# Mutations in a minibinder against Migration and invasion enhancer 1

The target was Migration and invasion enhancer 1 from Endopterygota, and the sequence used may represent a single domain of the protein. Its modelled binding site comprised a set of strands, a neighbouring helix and the surrounding loops.

Target sequence: MMSVNDSDKKVIRVNVEYCGVCDYGGHCVALAKTIRESTPNAVVYCKRGRQGSFEITVNDKLIYSKMQTMAIPDYEEVAQVVQDVSQGSEPREIKGQQPINCAIV

Starting sequence of the 88-residue minibinder: SEMLRIVMKILKLFRKLKKGTLTDKEVDKMANEMLRLINRDAKKYYALMDVAEDVADREFKGDSDDYEDFLNLQMELAYITLKKKANQ

Backbone model:
Amino acid sequence: MMSVNDSDKKVIRVNVEYCGVCDYGGHCVALAKTIRESTPNAVVYCKRGRQGSFEITVNDKLIYSKMQTMAIPDYEEVAQVVQDVSQGSEPREIKGQQPINCAIV
Amino acid sequence: SEMLRIVMKILKLFRKLKKGTLTDKEVDKMANEMLRLINRDAKKYYALMDVAEDVADREFKGDSDDYEDFLNLQMELAYITLKKKANQ
């Protein structure tokens, strides 16, 4: 029996619940592409769910909640969390350096 | 090209899915083809995903349910394929 700690290359499951009536499916597809480019052993599921949602879990741990931040996440930040998990880190939450670019004049 | 032929096979599987005739054996056979591809050339595996997304855009333009269902089939195949790879 081989020692199989990190060498098992476990599949990383990313689940995204998104608002179908908000037409967020395209955002989920773009996020999935970004994640796969940096972490080829990740699988991203895009599922329609609650109105207003864009909620991301990595291995069942919530790492981003649009219902809390009120914004679509930075795809590269999400991809970095997923890549860090593939390298052995625990999934960390993205609390956002979300710029409030709402252009309130 | 080989990638387009594979994507057209996945599209045929999707049409069986919509008719309720897709079997687990057919899904497993497709995942084994994808496993052989990723083992030979991971870059072609990435290109396969991009080709599948482009096909989905063309085939299902204006129908978000079919677009999502096709992409979910693609992800299911990817999940099975990556699990097979991890077990080797």
């Amino acid at each position: 029996m081989m020692s199989v700690n990190d060498s098992d290359k476990k599949v990383i499951r990313v689940n995204v619940e998104y608002c179908g009536v908000c037409d967020y499916g395209g955002h989920c597809v773009a996020l999935a592409k970004t994640i796969r480019e940096s972490t080829p052993n990740a699988v991203v599921y895009c599922k329609r769910g609650r109105q207003g949602s864009f909620e991301i879990t990595v291995n069942d741990k919530l790492i981003y909640s649009k219902m809390q931040t009120m914004a679509i996440p930075d795809y590269e930040e999400v991809a970095q969390v997923v890549q860090d998990v593939s390298q052995g880190s625990e999934p960390r939450e993205i609390k956002g350096q979300q710029p409030i670019n709402c252009a309130i004049v | 090209s080989e990638m387009l032929r594979i994507v057209m096979k996945i599209l045929k599987l999707f049409r069986k899915l919509k008719k309720g005739t897709l079997t687990d054996k057919e899904v497993d056979k497709m995942a084994n083809e994808m496993l052989r591809l990723i083992n030979r050339d991971a870059k072609k595996y990435y290109a396969l995903m991009d080709v599948a997304e482009d096909v989905a855009d063309r085939e299902f333009k204006g129908d978000s349910d079919d677009y999502e269902d096709f992409l979910n089939l693609q992800m299911e195949l990817a999940y099975i394929t990556l699990k097979k790879k991890a077990n080797q």

Every structure and binding outcome described here was computed, and none was measured.

In the starting model, binder helix 4 lay along the target's strands, running from target Y18 and R48 past V43 and Y45 to V11 and R13. Binder helix 3 met target R36 and P40. Each round mutated the binder and compared the variant with the best design so far, initially the starting sequence.

## Round 1: Y79->T

When Y79->T was introduced into the starting design, predicted binding was weakened. Binder Y79, in helix 4, had rested against target V11, R13 and V43, whereas the threonine variant could not be placed reliably. A short, branched side chain probably could not cover the surface spanned by the aromatic ring. Tyrosine was retained.

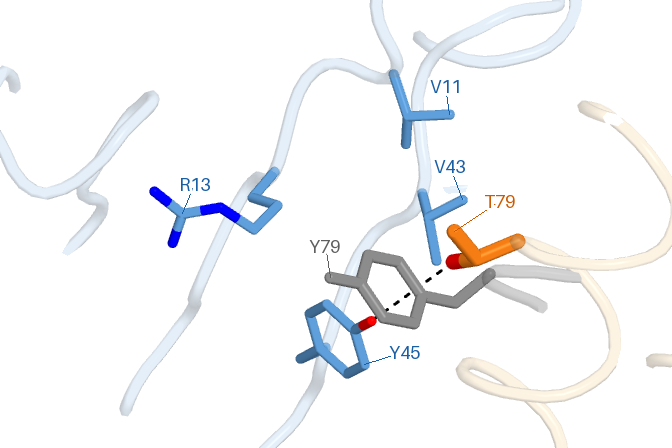
Y79->T beside target V11, R13, V43 and Y45, with the old side chain in gray, the new one in orange and target residues in blue. Only one of the repeated predictions is pictured each time, with dashes for its possible hydrogen bonds; some don't hold up in repeat predictions, and the text doesn't count them.

## Round 2: R36->K and A86->K

The models suggested that R36->K with A86->K weakened binding. Binder R36, in helix 2, had made no consistent target contact, and binder A86, in helix 4, had only grazed target K9. The variant had no dependable binding pose. Repulsion between the lysine at 86 and target K9 may have contributed, but the mutations were not separated, and both were dropped.

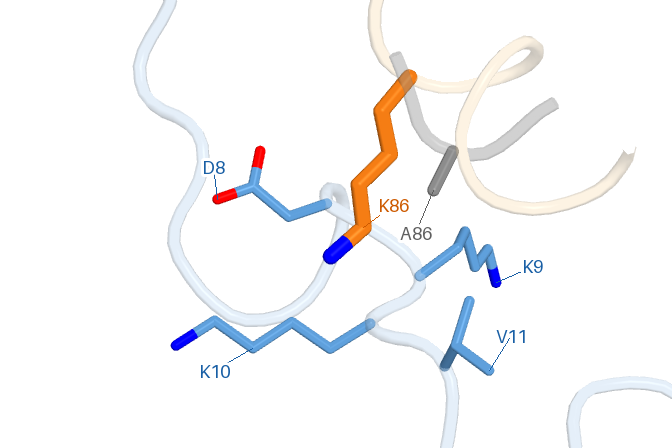
A86->K near target D8, K9, K10 and V11, with the variant laid onto the earlier pose.

## Round 3: Y46->N

Here Y46->N kept predicted binding about steady. Binder Y46, in helix 3, had leaned on target P40, while asparagine only brushed target R36 and P40. Nearby, binder D50 gained a salt bridge to target R36, which may have offset the lost packing. The ring appeared dispensable, but without a gain the starting design remained the best so far.

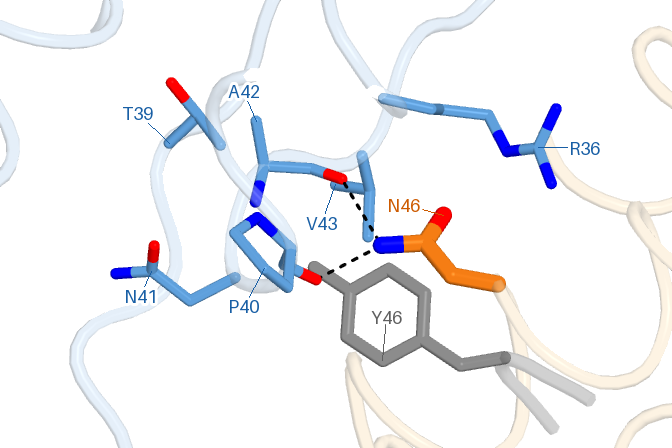
Y46->N near target R36, P40 and N41, with the old binder laid onto the new pose.

## Round 4: A86->R

When A86->R was introduced into the best design so far, predicted binding was weakened. Alanine had lightly touched target K9, and with arginine the binder's placement became uncertain. This single mutation suggested that a long, charged side chain was poorly tolerated beside the target's charged D8, K9 and K10. It was not kept.

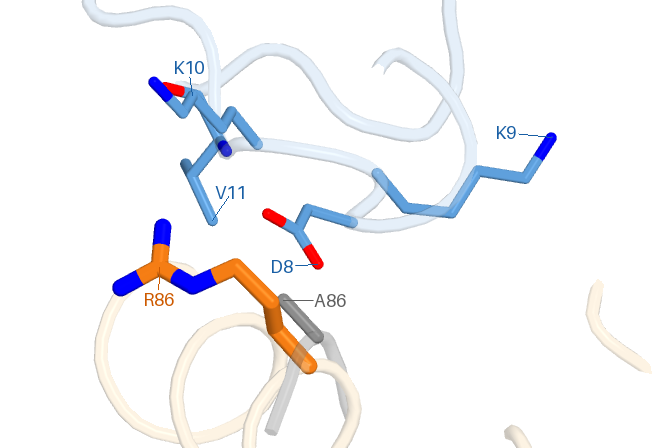
A86->R near target D8, K9, K10 and V11, with the variant superimposed on the earlier pose.

## Round 5: K83->M and A86->E

The prediction for K83->M with A86->E was weaker binding. These helix 4 residues had made marginal contact with target V11 and K9, respectively, and the variant gave no reliable complex. Glutamate might have been expected to complement the target's lysines, yet variants with either charge at binder position 86 had now fared worse. The contacts did not explain this result, and K83->M may have contributed. Neither mutation was retained.

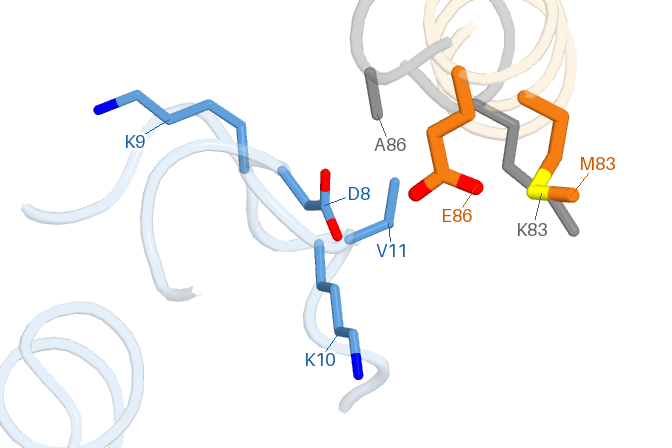
K83->M and A86->E near target D8, K9, K10 and V11, with the variant laid onto the earlier pose.

## Round 6: A78->D and K83->I

Here A78->D with K83->I lowered predicted binding. In helix 4, binder A78 had just reached target V43, and binder K83 had skimmed target V11. No trustworthy pose emerged for the variant. A carboxylate beside a valine could lose water without finding a polar partner, although the loss of K83, shared with round 5, was also a possible cause. The pair was discarded.

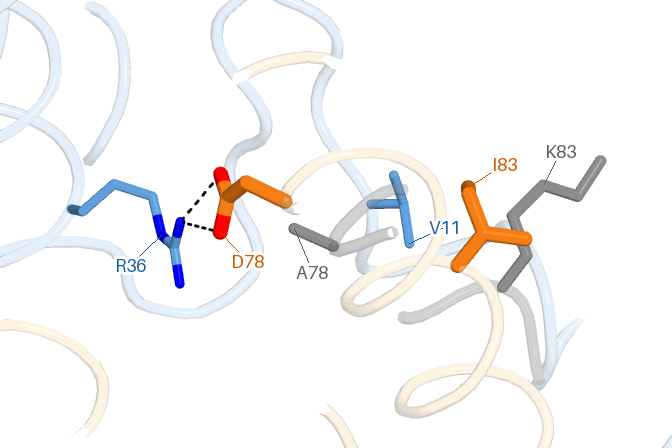
A78->D and K83->I with target V11 and R36.

## Round 7: M75->A

When M75->A was introduced into the best design so far, predicted binding improved. Binder M75, in helix 4, had lain across target V43, V44 and Y45, while alanine touched only Y45. Binder E68 also gained packing against target K47. The smaller side chain may have let the helix settle more comfortably against the strand, outweighing the contacts surrendered. M75->A was carried forward.

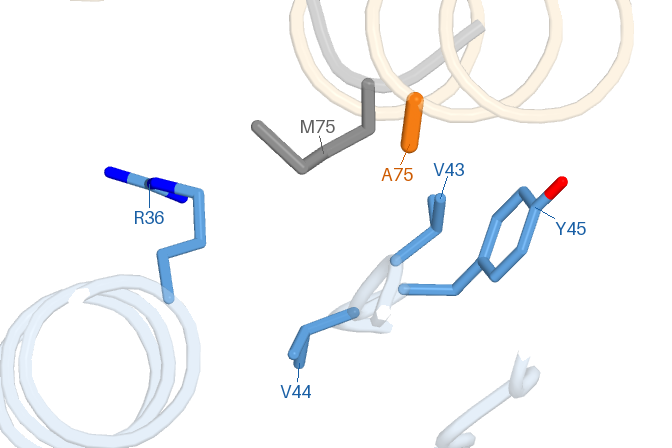
M75->A with target R36, V43, V44 and Y45.

## Round 8: E68->M and A75->D

The models indicated that E68->M with A75->D weakened binding. Binder E68, in helix 4, had contacted target Y18, C46 and K47, hydrogen-bonded to the backbone of target K47 and R48, and formed a salt bridge with that arginine. Methionine instead lay against target Y18, G25, V29 and C46, while binder D69 took up a salt bridge to target R48.

Aspartate at binder position 75 contacted target V44 in place of Y45, and binder E76 lost its hydrogen bond to target Y45. A charge so close to the strand may have been costly, but this round could not apportion the effect. Neither mutation was kept.

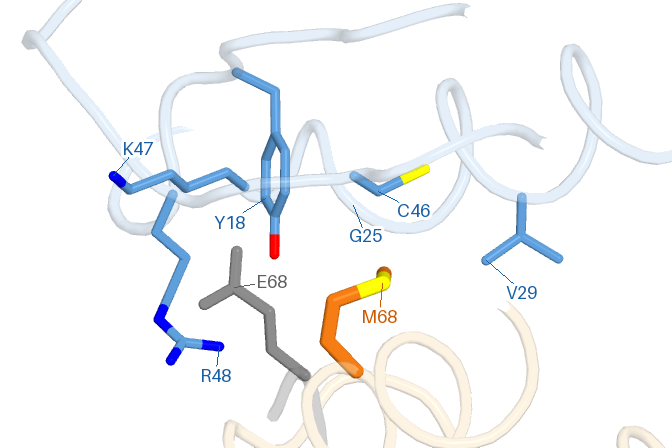
E68->M with target Y18, G25, V29, C46, K47 and R48.

## Round 9: E68->W and N72->D

Here E68->W with N72->D lowered predicted binding sharply. Binder N72, one turn along helix 4 from E68, had packed against target Y45 and hydrogen-bonded to the backbone of target C46. The variant could not be positioned with confidence. Tryptophan may have been too bulky for the space near target Y18, and aspartate lacks the side-chain hydrogen-bond donor of asparagine. Either could have mattered, and both were dropped.

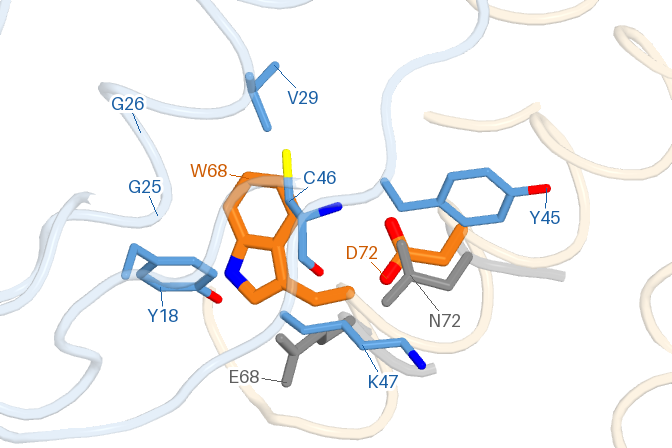
E68->W and N72->D near target Y18, V29, Y45 and C46, with the variant laid onto the earlier pose.

## Round 10: Y79->R

When Y79->R was introduced into the best design so far, predicted binding was greatly weakened. Tyrosine had still covered target V11, R13 and V43, and its replacement again left no reliable pose. Because both short threonine and long arginine fared worse, the ring's broad, largely nonpolar face probably mattered more than reach. Repulsion from target R13 may have added to the cost. Tyrosine stayed.

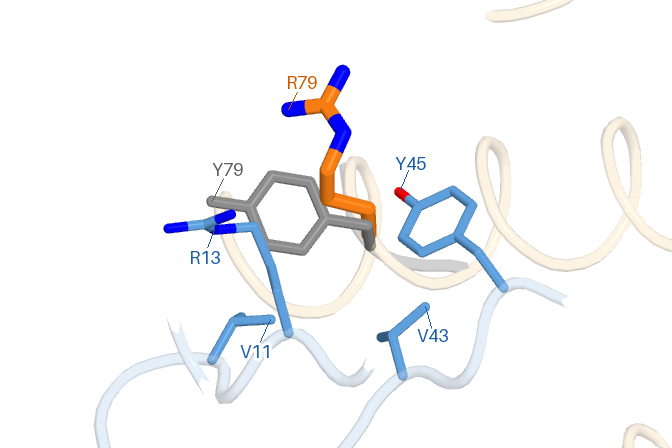
Y79->R with target V11, R13, V43 and Y45.

## Round 11: E68->M and L82->S

The prediction for E68->M with L82->S was much stronger binding. As in round 8, methionine exchanged the glutamate's polar bonds for packing against target Y18, G25, V29 and C46, and binder D69 paired with target R48. Further along helix 4, serine at 82 kept the leucine's contact with target V11 but not with target N41, which binder Y46 now reached.

A flexible, nonpolar methionine plausibly suited the patch around target Y18 and V29, while its acidic neighbour preserved the charge pairing. The contrast with round 8 cast suspicion on A75->D, although neither E68->M nor L82->S was tested alone. Both were carried forward.

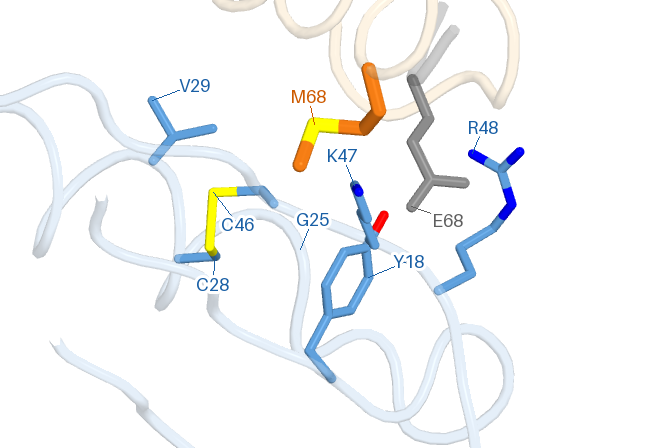
E68->M with target Y18, G25, C28, V29, C46, K47 and R48.

## Round 12: E76->M

Here E76->M lowered predicted binding substantially. Binder E76, in helix 4, had hydrogen-bonded to target Y45, and the methionine variant had no well-defined placement. Methionine is similar in length to glutamate but a poor hydrogen-bond acceptor, so the position appeared to need the polar group. Glutamate was retained.

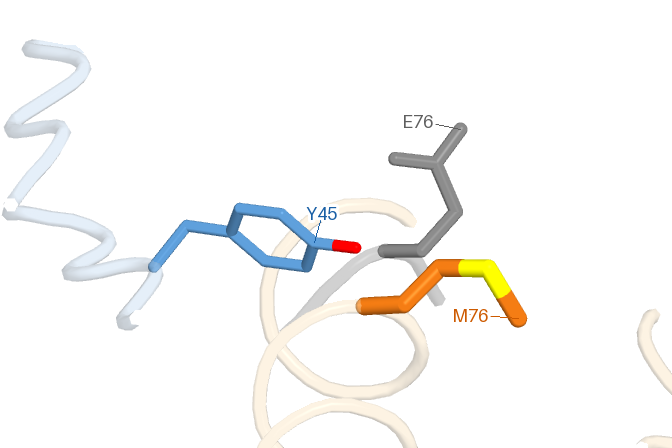
E76->M beside target Y45.

## Round 13: Y79->W and A86->Q

When Y79->W and A86->Q were introduced into the best design so far, predicted binding was greatly weakened. Tryptophan contacted target V11 and R13, just as tyrosine did in this background. Glutamine grazed target K10, where alanine had lacked a consistent partner. In binder helix 3, however, D50 lost a salt bridge to target R36 and E53 lost its packing against target K33. The larger ring may have shifted the binder, but the glutamine's role was unresolved. Neither mutation was kept.

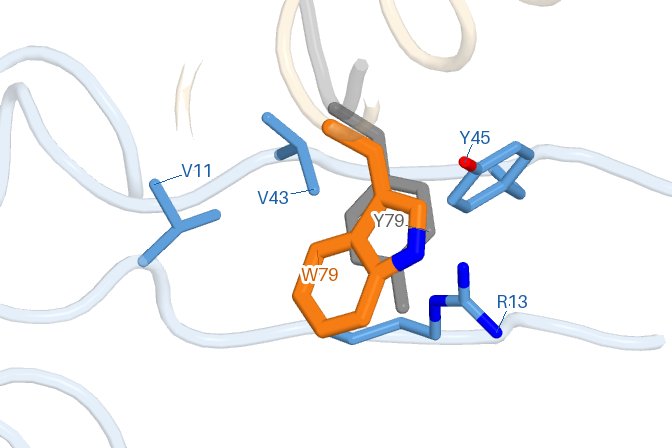
Y79->W with target V11, R13, V43 and Y45.

## Round 14: M49->P and A75->S

The models suggested that M49->P with A75->S strengthened binding. Proline, in binder helix 3, rested against target R36 as methionine had. Serine preserved the alanine's contact with target Y45 and added a hydrogen bond to the backbone of target V44, while binder M68 lost contact with target C46. A small hydroxyl plausibly satisfied the strand's backbone without crowding it, and proline may have altered the local shape of helix 3. Their contributions were not separated, and both were carried forward.

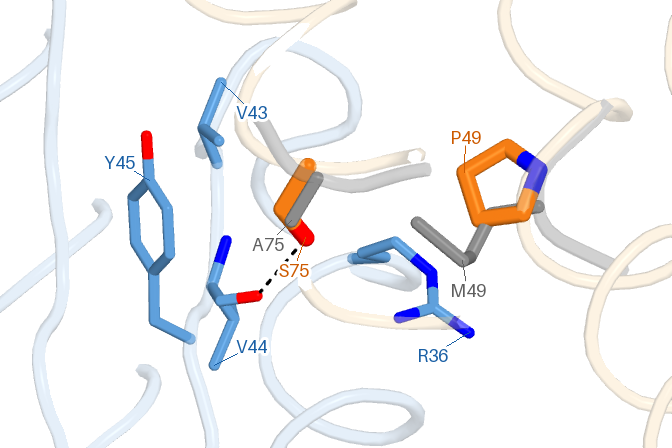
M49->P and A75->S with target R36, V43, V44 and Y45.

## Round 15: S75->W

Here S75->W lowered predicted binding sharply. The mutation removed the hydroxyl that had bonded to target V44, put a large ring where serine had met target Y45, and left no credible pose. Together with round 7, this suggested little room between helix and strand at this position. Serine was retained.

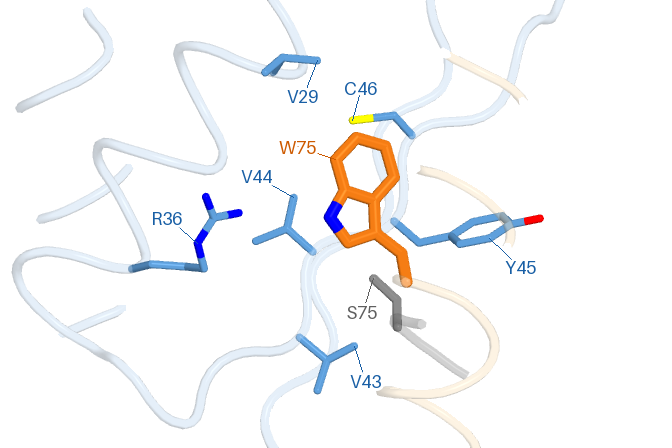
S75->W with target V29, R36, V43, V44, Y45 and C46.

## Round 16: P49->A and S75->V

When P49->A and S75->V were introduced into the best design so far, predicted binding was much weaker. Alanine maintained the proline's contact with target R36. Valine touched target V43, V44 and Y45, like the original methionine, but could not make the serine's hydrogen bond. Binder M68 regained target C46, while binder E53 lost its packing against target K33. Broader contact at position 75 again accompanied a poorer result, although removing the proline may also have mattered. Both mutations were discarded.

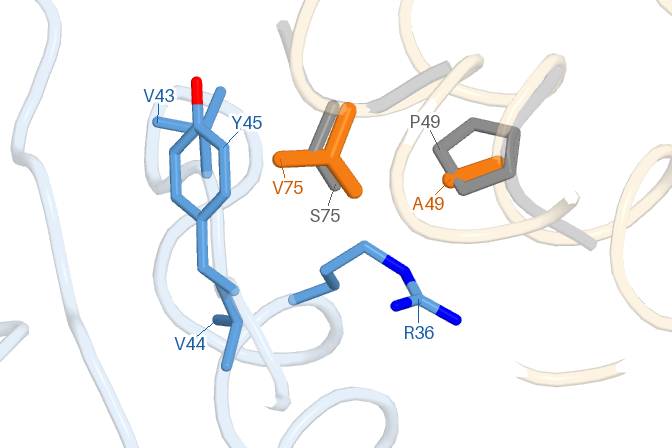
P49->A and S75->V with target R36, V43, V44 and Y45.

## Round 17: E53->D

The prediction for E53->D was far weaker binding. Binder E53, in helix 3, had lain against target K33 and formed salt bridges with target K33 and R36. The aspartate variant could not be placed reliably. Aspartate keeps the charge but is one methylene shorter, so reaching both basic residues probably required the longer side chain. Glutamate stayed.

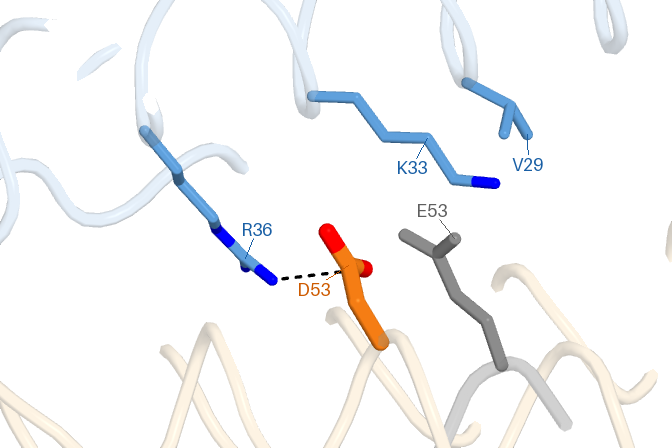
E53->D with target V29, K33 and R36.

## Round 18: N72->W and A86->L

Here N72->W with A86->L kept predicted binding about steady. Tryptophan retained the asparagine's packing against target Y45 but lost its hydrogen bond to the backbone of target C46. Leucine contacted target K9, K10 and V11, whereas alanine in this background had met target S7. Binder M68 also regained target C46. The new packing may have balanced the lost bond, and the best design so far was unchanged.

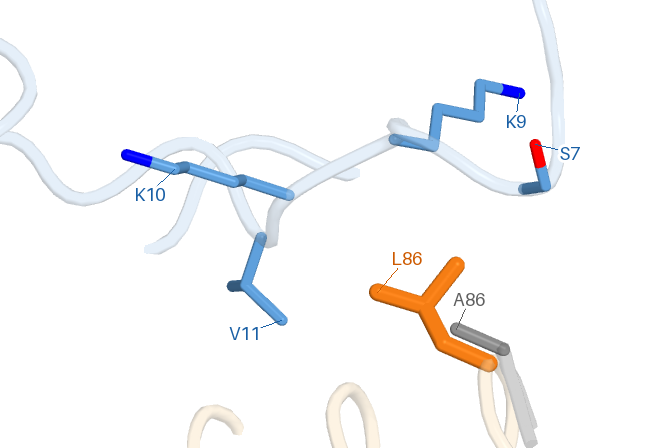
A86->L with target S7, K9, K10 and V11.

## Round 19: E76->L and N87->H

When E76->L and N87->H were introduced into the best design so far, predicted binding was greatly weakened. In binder helix 4, E76 had hydrogen-bonded to target Y45 and N87 to target S7. Neither replacement held a consistent target contact. The result agreed with round 12 in suggesting a need for a polar group at 76, while the separate cost of N87->H remained unknown. Neither mutation was kept.

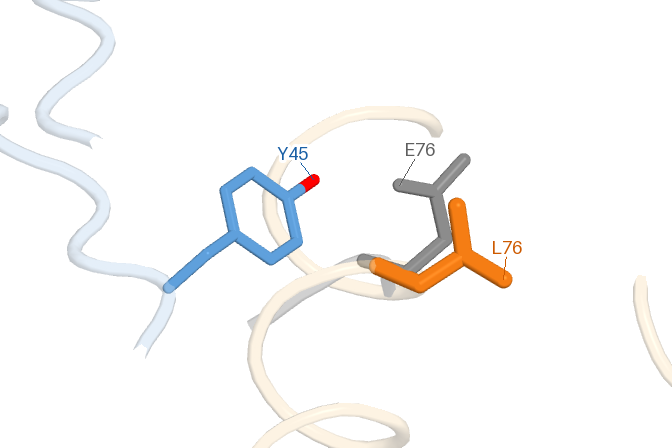
E76->L beside target Y45.

## Final design: M49->P, E68->M, M75->S and L82->S

The best design overall came from round 14. Its predicted binding was far better than that of the starting design, and its interface was modelled with confidence.

Final binder sequence: SEMLRIVMKILKLFRKLKKGTLTDKEVDKMANEMLRLINRDAKKYYALPDVAEDVADREFKGDSDDYMDFLNLQSELAYITSKKKANQ

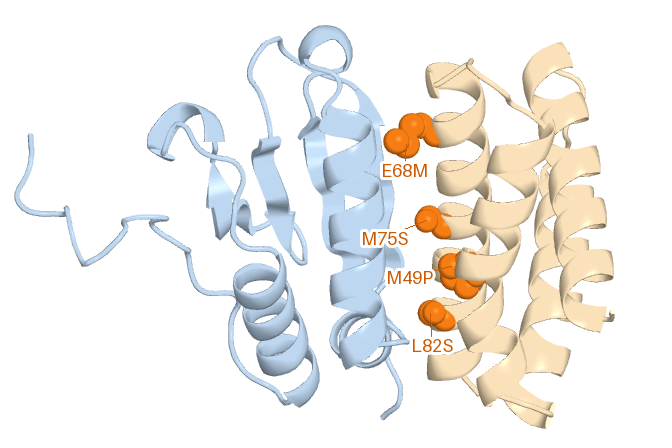
The final complex, with the target in pale blue, the binder in pale orange and the side chains that differ from the start as orange spheres.

## What the predictions favored

Along the target's strands, the predictions favored a binder helix 4 with a small, uncharged residue at 75, such as serine bonding to the backbone of target V44. They also favored glutamate at 76, bonding to target Y45, and tyrosine at 79, covering target V11 and R13. Methionine at 68 against target Y18, G25 and V29 was favored in combination with serine at 82. Binder N72 bonded to the backbone of target C46, but appeared replaceable in one paired mutation.

Acidic binder residues met the target's basic ones, with D65 pairing with target R48, D50 with target R36, and E53 with both target K33 and R36. Of these, only position 53 was varied, and it appeared to need the full length of glutamate. Proline at binder position 49 was supported only alongside serine at 75, while position 46 tolerated asparagine.

The predictions argued against bulk at binder position 75, nonpolar residues at 76, a shorter acid at 53 and arginine at 86, and every variant that replaced Y79 fared worse. With less certainty, because the evidence came from paired mutations, they also disfavored aspartate at 72, 75 or 78, tryptophan at 68, replacement of K83 and other charged residues at 86.